Interviewer: The target is excisionase: MNNVIQLSPNEWVCESVLIAVTGLKPGTILRARKECWMVGREYIHVSPDGNPKPSSECMYNRKAVDAWVTSMKNKQPG

The starting antibody Fv, numbered sequentially along its heavy chain (HC) and light chain (LC), is: VH: QVQLVQSGAEVKKPGASVKVSCKAFGYIFLQTYAHWVRQAPGQGLEWVGWISILEGKTNYAQKFQGRVTMTRDTSISTAYMELSRLRSDDTAVYYCARDLFLTLALAIWGQGTMVTVSS VL: DIQMTQSPSSVSASVGDRVTIACRASESVFDYLNWYQQRPGKAPQLLIYAADNLESGVPSRFSGSGSGTDFTLTINSLQPEDFATYYCQQYFTRRFTFGGGTKLEIK

Here is the predicted structure of the unmutated complex.
């Protein structure tokens, strides 16, 4: 069993799964895309025709979002 | 193979503006960024900013806020950087660079554009 | 903004030597750290991305390590063409930042 392909640490999930695993609310995710996150790092647009537009549905990188959430620990009051 | 070709050297007076272009040849994924990085003579690399090709969003280093504008025209695979109110310490080689898909690493660099600002 | 500090600022070494270059971030950048090589008069070239991933076409004598705040670029068995300046660069935040560079001179 030396040909097992490890899933990438850049595992991409839909918004509902991201909410479920992180507890982030939809409004927080939207603001983060606008103000904090970068396309190709935390999120990417997807479309069935292979030609996503800025309005197209997003998929999210769990590792990148977790790193961002972890960075908030150092900014907590108290 | 992807290549970035930049516009030619510019000589400007203080107070003027410069607009540098960067045309991409070959396939580049739309969900990437065009970056501008400058290097003054004998100095290190200084990040100026990026523009997202798909979304058109920009982000600039604090020292360039209000003086730099980055745009792109996806129909001709070209990114632009305009720097206004030039001063002598803006004299530098200005590089464009593109990241590859999902790495956000500046894998592809243009040849650089020398911008000289002299009074 | 995250400050990136490289050390040493310059180093002289002989062909065949092992050289290490350090890069420290002012706060955690996780593994979002790239390394670049710039030969005199040339554009920079990507060597390593995401702390330890070797870019295609880069010789295996180059390697990267580290995470969080402390990173190292290692060149095993230094070659004459490795005379260059090396830069680290974080991309964890939206405003990317470069280290000050390390100039490697061959004796």
């Amino acid at each position: 069993m030396n040909n097992v392909i490890q899933l990438s640490p850049n595992e991409w999930v839909c918004e509902s799964v991201l909410i479920a695993v992180t507890g982030l609310k939809p409004g927080t995710i939207l603001r983060a895309r606008k103000e904090c996150w970068m396309v190709g790092r935390e999120y990417i647009h997807v479309s069935p025709d292979g030609n996503p537009k800025p309005s197209s549905e997003c998929m999210y990188n769990r590792k990148a979002v977790d790193a961002w959430v972890t960075s908030m620990k150092n900014k907590q009051p108290g | 193979q992807v290549q970035l070709v930049q516009s030619g050297a510019e000589v400007k007076k203080p107070g003027a503006s410069v607009k540098v272009s960067c045309k991409a040849f070959g396939y580049i994924f739309l969900q990437t960024y065009a970056h501008w990085v400058r290097q003054a003579p004998g100095q290190g690399l200084e990040w100026v900013g990026w523009i997202s090709i798909l979304e058109g969003k920009t982000n600039y280093a604090q020292k360039f806020q209000g003086r730099v504008t980055m745009t792109r025209d996806t129909s001709i695979s070209t990114a632009y950087m305009e720097l206004s109110r030039l001063r002598s310490d803006d004299t530098a080689v200005y590089y464009c660079a593109r990241d590859l898909f999902l790495t956000l690493a500046l894998a592809i660099w243009g040849q650089g554009t020398m911008v000289t600002v002299s009074s | 903004d995250i400050q990136m500090t490289q050390s040493p600022s310059s180093v002289s070494a002989s062909v065949g030597d092992r050289v290490t270059i350090a890069c420290r971030a002012s706060e955690s950048v996780f593994d979002y750290l790239n390394w670049y090589q710039q030969r005199p008069g040339k554009a920079p070239q990507l060597l390593i991305y995401a702390a330890d991933n070797l870019e295609s076409g880069v010789p295996s004598r180059f390697s990267g390590s580290g995470s969080g705040t402390d990173f190292t670029l290692t060149i095993n068995s230094l070659q004459p063409e490795d005379f260059a300046t090396y830069y680290c660069q974080q991309y964890f935040t939206r405003r990317f930042t470069f280290g000050g560079g390390t100039k490697l001179e061959i004796k």

Designer: All structures and binding changes here are computed predictions, unconfirmed by measurement.

Interviewer: Estimate whether LC Tyr91Asp improves, impairs, or maintains binding.

Designer: It likely improves binding and becomes the current lead. This CDR-L3 position keeps its backbone hydrogen bond to target Arg41, and aspartate adds a salt bridge to the same residue. That charge pairing plausibly outweighs the loss of HC Phe29's contact with target Ile44.

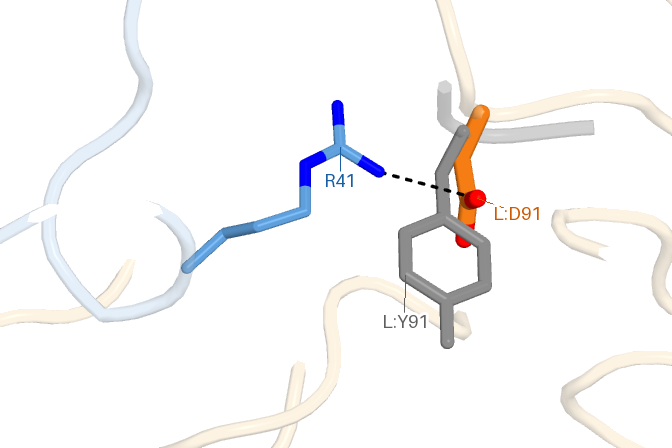
LC Tyr91Asp beside target Arg41, with the old side chain gray, the new one orange and the target blue. Dashes in these pictures mark polar contacts in a single prediction; the description keeps to bonds found in a majority of the models.

Interviewer: Would LC Tyr32Glu be a gain or a loss for binding?

Designer: A large predicted loss. The CDR-L1 tyrosine rests against target Arg41. The variant cannot be placed reliably on the target, so its contacts are unknown, but I infer that a negative charge cannot replace the ring's packing.

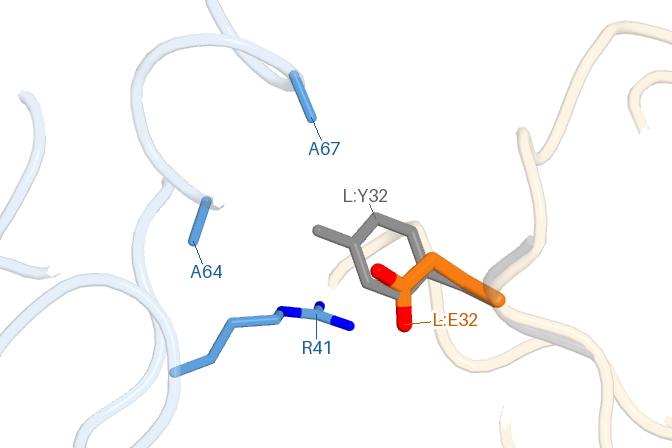
LC Tyr32Glu, overlaid on the earlier design's pose, with target Arg41, Ala64 and Ala67.

Interviewer: What's the binding verdict on HC Gln31His with LC Phe30Tyr?

Designer: Unfavorable: much weaker predicted binding. In CDR-H1, histidine keeps glutamine's contact with target Val39 and its hydrogen bond to the His45 backbone, but packs against Ile44 instead of His45. In CDR-L1, tyrosine stays against target Thr70 and Ser71 and adds a bond to the Ser71 backbone. HC Glu55 loses contact with target Val39. These small shifts don't explain so large a drop.

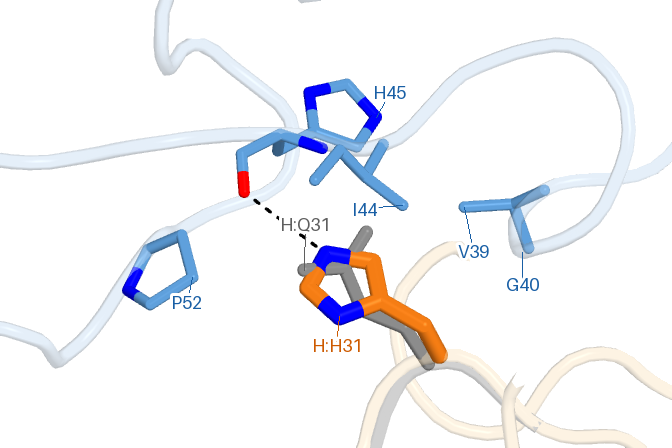
HC Gln31His with target Val39, Ile44 and His45.

Interviewer: Do HC Ser52Asn and HC Ala105Ser together improve, impair, or maintain binding?

Designer: They likely maintain it, so the current lead stays. Neither original residue touches the target consistently. The CDR-H2 asparagine only grazes target Val39, and the CDR-H3 serine finds no partner. HC Glu55 stops packing against target Tyr43, without an evident net cost.

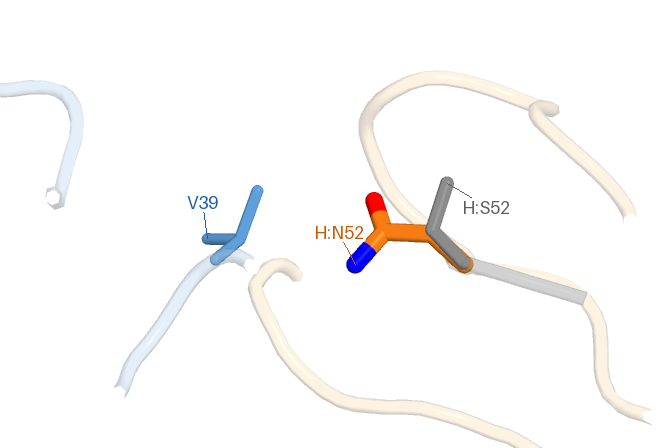
HC Ser52Asn near target Val39.

Interviewer: Would HC Tyr33Asn with HC Leu104Met be a gain or a loss?

Designer: Neither one, by prediction, and they aren't kept. In CDR-H1, asparagine gives up tyrosine's hydrogen bond to the target Val39 backbone and most of its packing against Met38 and Val39. In CDR-H3, methionine covers target Met38 and Arg41 as leucine does. New contacts nearby may compensate: HC Phe101 meets target Trp12 and Gly40, and HC Leu102 forms a backbone-to-backbone hydrogen bond with that glycine.

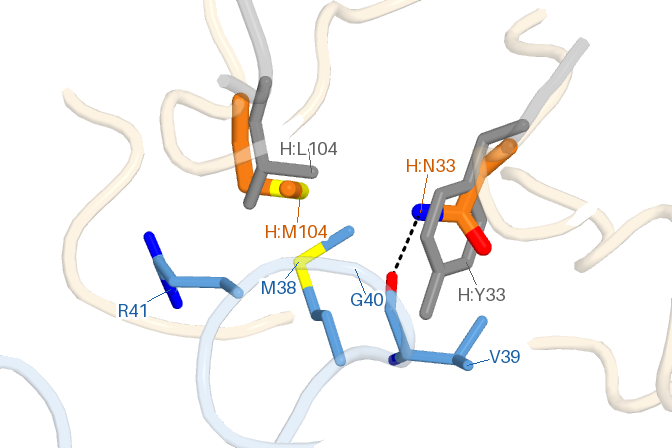
HC Tyr33Asn and HC Leu104Met with target Met38, Val39, Gly40 and Arg41.

Interviewer: What's the verdict on LC Phe30Ile plus LC Asn53Lys?

Designer: Favorable: stronger predicted binding, and both join the current lead. Where phenylalanine lies against target Thr70 and Ser71, isoleucine sits on Ala67, a small nonpolar surface that may suit a compact aliphatic group. HC Phe101 also gains contact with target Gly40. LC position 53, in CDR-L2, has no lasting contact before or after, though neither mutation can be credited alone.

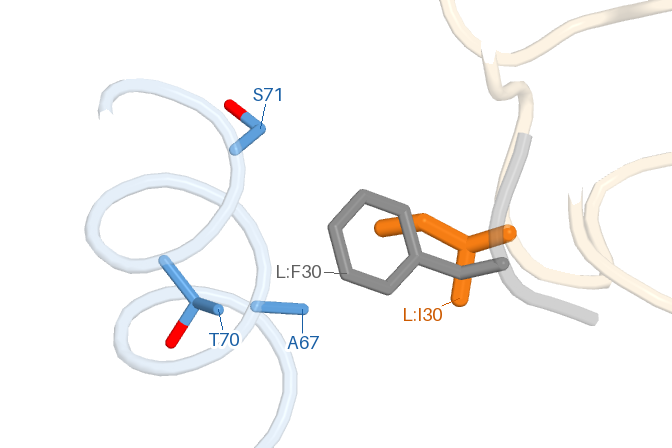
LC Phe30Ile with target Ala67, Thr70 and Ser71.

Interviewer: On this background, estimate the effect of LC Tyr32Glu.

Designer: It likely impairs binding. Glutamate only brushes target Arg41, where tyrosine packs, and LC Asp91 loses its salt bridge. LC Ile30 also leaves target Ala67, while LC Arg94 loses a bond to the target Arg33 backbone and gains contact with Met38. The ring may hold Arg41 in position for its acidic partner, which would fit both results for this mutation.

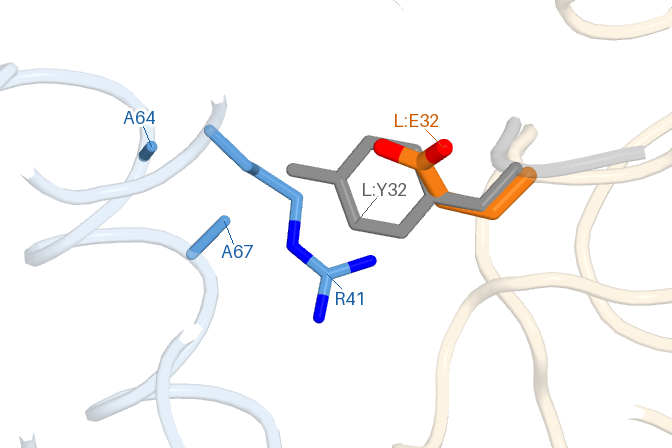
LC Tyr32Glu with target Arg41, Ala64 and Ala67.

Interviewer: Is LC Phe92Val a gain or a loss?

Designer: Neither is expected, so phenylalanine stays. It packs against target Ser71 from CDR-L3 and bonds to Arg41 through its backbone. Valine makes only glancing contact with Arg41, while LC Arg94 picks up target Met38. The aromatic ring seems dispensable here.

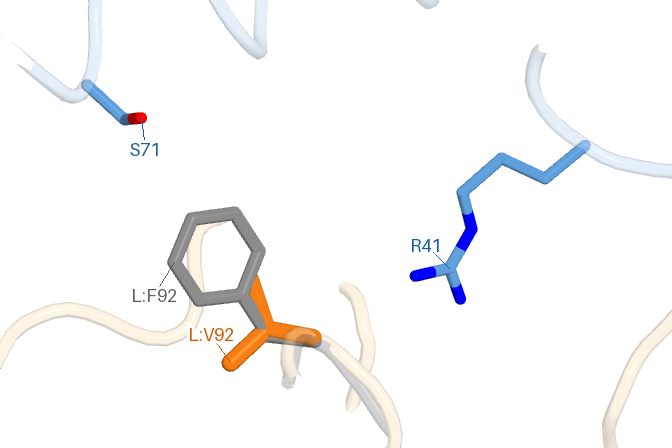
LC Phe92Val with target Arg41 and Ser71.

Interviewer: What's the verdict on HC Leu54Phe with LC Arg94Tyr?

Designer: Unfavorable: far weaker modelled binding. The CDR-L3 arginine hydrogen-bonds to the backbones of target Arg33, Lys34, Glu35 and Trp37. Tyrosine trades that network for broad packing, including target Trp37, Met38 and Trp68, and a bond to Glu42. The salt bridges from LC Asp91 to target Arg41 and LC Glu27 to target Lys75 also disappear. In CDR-H2, phenylalanine keeps leucine's contacts with target His45, Lys53 and Pro54 and adds Pro52. Extra packing apparently cannot repay the polar losses, although either mutation could contribute.

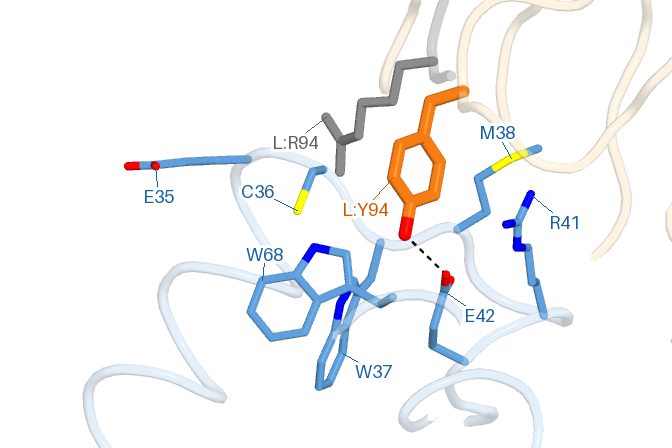
LC Arg94Tyr with target Glu35, Trp37, Met38, Glu42 and Trp68.

Interviewer: Estimate whether LC Asp91Gly with LC Phe96Tyr improves, impairs, or maintains binding.

Designer: The pair likely impairs it. Glycine preserves the backbone bond to target Arg41 but cannot form the salt bridge. Either ring at LC position 96, also in CDR-L3, contacts target Met38. The missing charge is the likelier cause, given the predicted benefit of introducing aspartate alone.

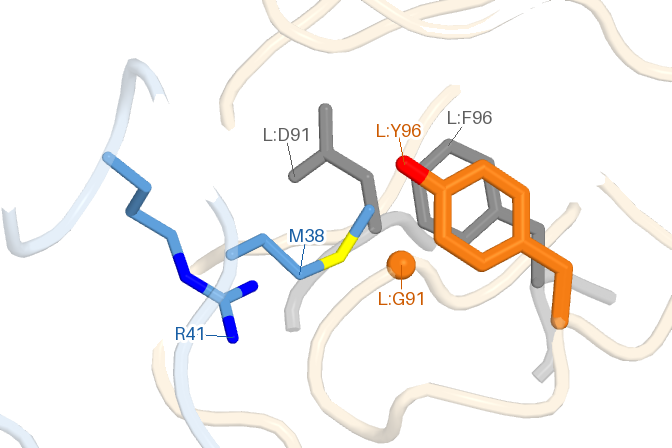
LC Asp91Gly and LC Phe96Tyr with target Met38 and Arg41.

Interviewer: Would LC Ile30Leu with LC Arg95Val be a gain or a loss?

Designer: Neither one, as computed, and the current lead stands. Leucine reaches target Ala67 just as isoleucine does, consistent with their similar size and chemistry. At LC position 95, in CDR-L3, neither residue engages the target steadily.

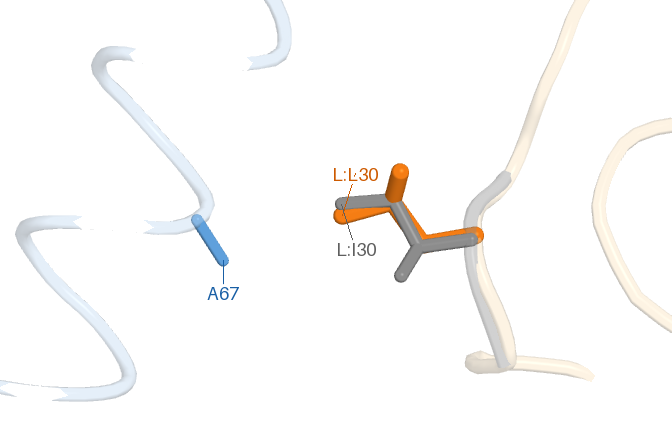
LC Ile30Leu beside target Ala67.

Interviewer: What's the verdict on HC Tyr33His with HC Ser52Ala?

Designer: Favorable: stronger predicted binding, so both enter the current lead. Histidine retains packing against target Met38 and Val39 without tyrosine's hydrogen bond, and alanine lightly touches Val39, where serine has no stable contact. HC Gln31 now reaches target Ile44, HC Glu55 packs against target His45, and HC Lys57 bonds to target Tyr43, though HC Leu54 leaves target Lys53. The two smaller side chains may let these loops settle closer.

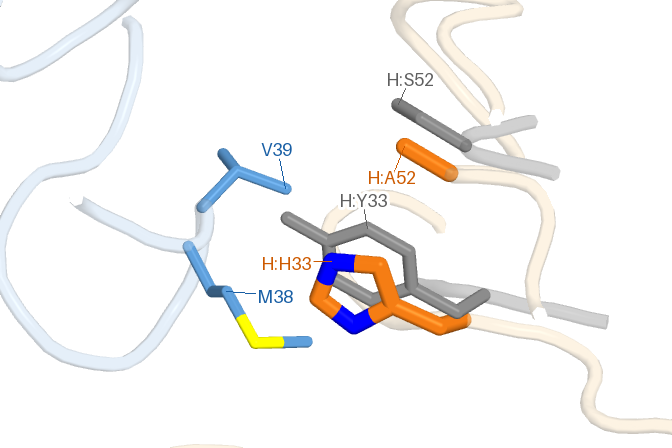
HC Tyr33His and HC Ser52Ala with target Met38 and Val39.

Interviewer: Does HC His33Tyr with LC Arg95Val improve, impair, or maintain binding?

Designer: It likely impairs binding. Tyrosine regains its bond to the target Val39 backbone, but HC Phe101 loses target Trp12 and HC Leu102 loses its bond to target Gly40. LC position 95 remains unengaged, and valine there appears in an earlier neutral pair. I therefore suspect the tyrosine, whose added bond may come at the expense of CDR-H3.

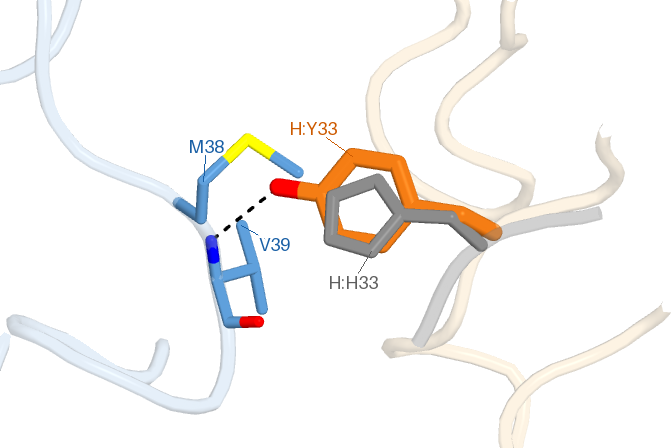
HC His33Tyr with target Met38 and Val39.

Interviewer: Would HC Trp50Leu with LC Arg94Trp be a gain or a loss?

Designer: A predicted loss. In CDR-H2, leucine scarcely reaches target Met38, which the original tryptophan covers. The new LC tryptophan contacts target Glu35 and Met38 but makes none of arginine's bonds to the backbone. HC Phe101 also loses target Trp12 and Gly40. Both aromatic replacements of LC Arg94 thus erase its bonding network, though neither is tested alone.

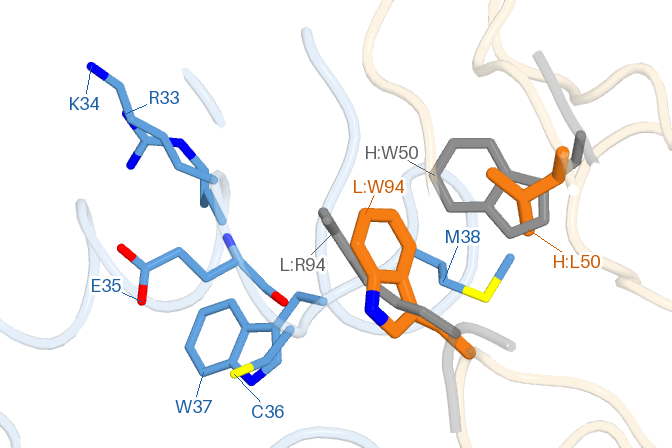
LC Arg94Trp and HC Trp50Leu with target Arg33 through Met38.

Interviewer: What's the verdict on HC His33Ile with LC Phe92Gln?

Designer: Unfavorable: weaker expected binding. Isoleucine keeps target Val39 but loses Met38, and HC Leu102's bond to target Gly40 disappears. Glutamine keeps the backbone bond to target Arg41 but loses Ser71. Since valine is tolerated at LC position 92, the HC mutation looks more suspect, though glutamine could carry its own cost.

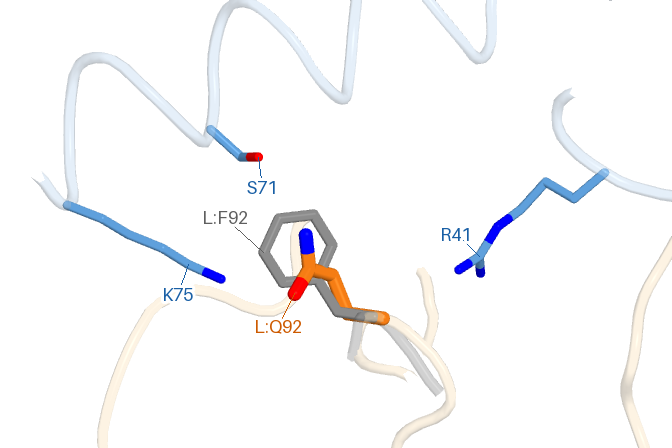
LC Phe92Gln with target Arg41, Ser71 and Lys75.

Interviewer: Which design comes out best overall?

Designer: The one carrying HC Tyr33His, HC Ser52Ala, LC Phe30Ile, LC Asn53Lys and LC Tyr91Asp. It is predicted to bind far better than the start, with moderate confidence in its interface: VH: QVQLVQSGAEVKKPGASVKVSCKAFGYIFLQTHAHWVRQAPGQGLEWVGWIAILEGKTNYAQKFQGRVTMTRDTSISTAYMELSRLRSDDTAVYYCARDLFLTLALAIWGQGTMVTVSS VL: DIQMTQSPSSVSASVGDRVTIACRASESVIDYLNWYQQRPGKAPQLLIYAADKLESGVPSRFSGSGSGTDFTLTINSLQPEDFATYYCQQDFTRRFTFGGGTKLEIK

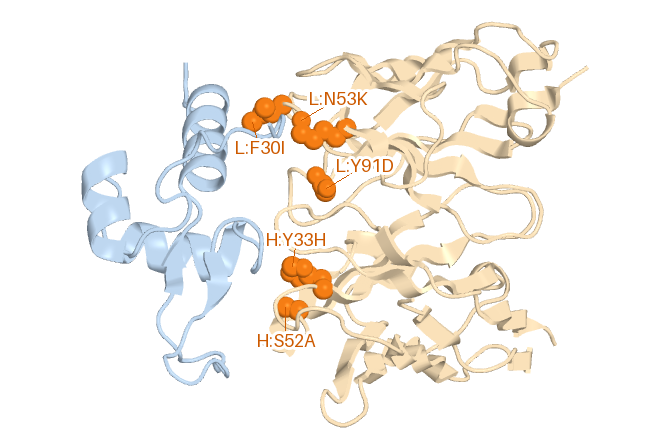
The final complex, with the target pale blue, the binder pale orange and side chains that differ from the start as orange spheres.

Interviewer: What does this target want from a binder?

Designer: The predictions most clearly favor an acid at LC 91 and tyrosine at LC 32, giving target Arg41 both a charge partner and a ring to lie against. Paired mutations suggest arginine at LC 94 for the target backbone between Arg33 and Trp37, and isoleucine or leucine at LC 30 for target Ala67.

Around target Met38 and Val39, they favor histidine at HC 33 together with alanine at HC 52, flanked by nonpolar HC Trp50, HC Leu104 and LC Phe96. HC Phe101 and Leu102 cover target Trp12 and Gly40, while HC Glu55 bonds to target Tyr43 and His45.

They disfavor glutamate at LC 32 and, less certainly, aromatics at LC 94, glycine at LC 91, isoleucine at HC 33, and HC His31 combined with LC Tyr30. Added packing or an extra hydrogen bond tends not to be favored when existing polar contacts are lost in exchange.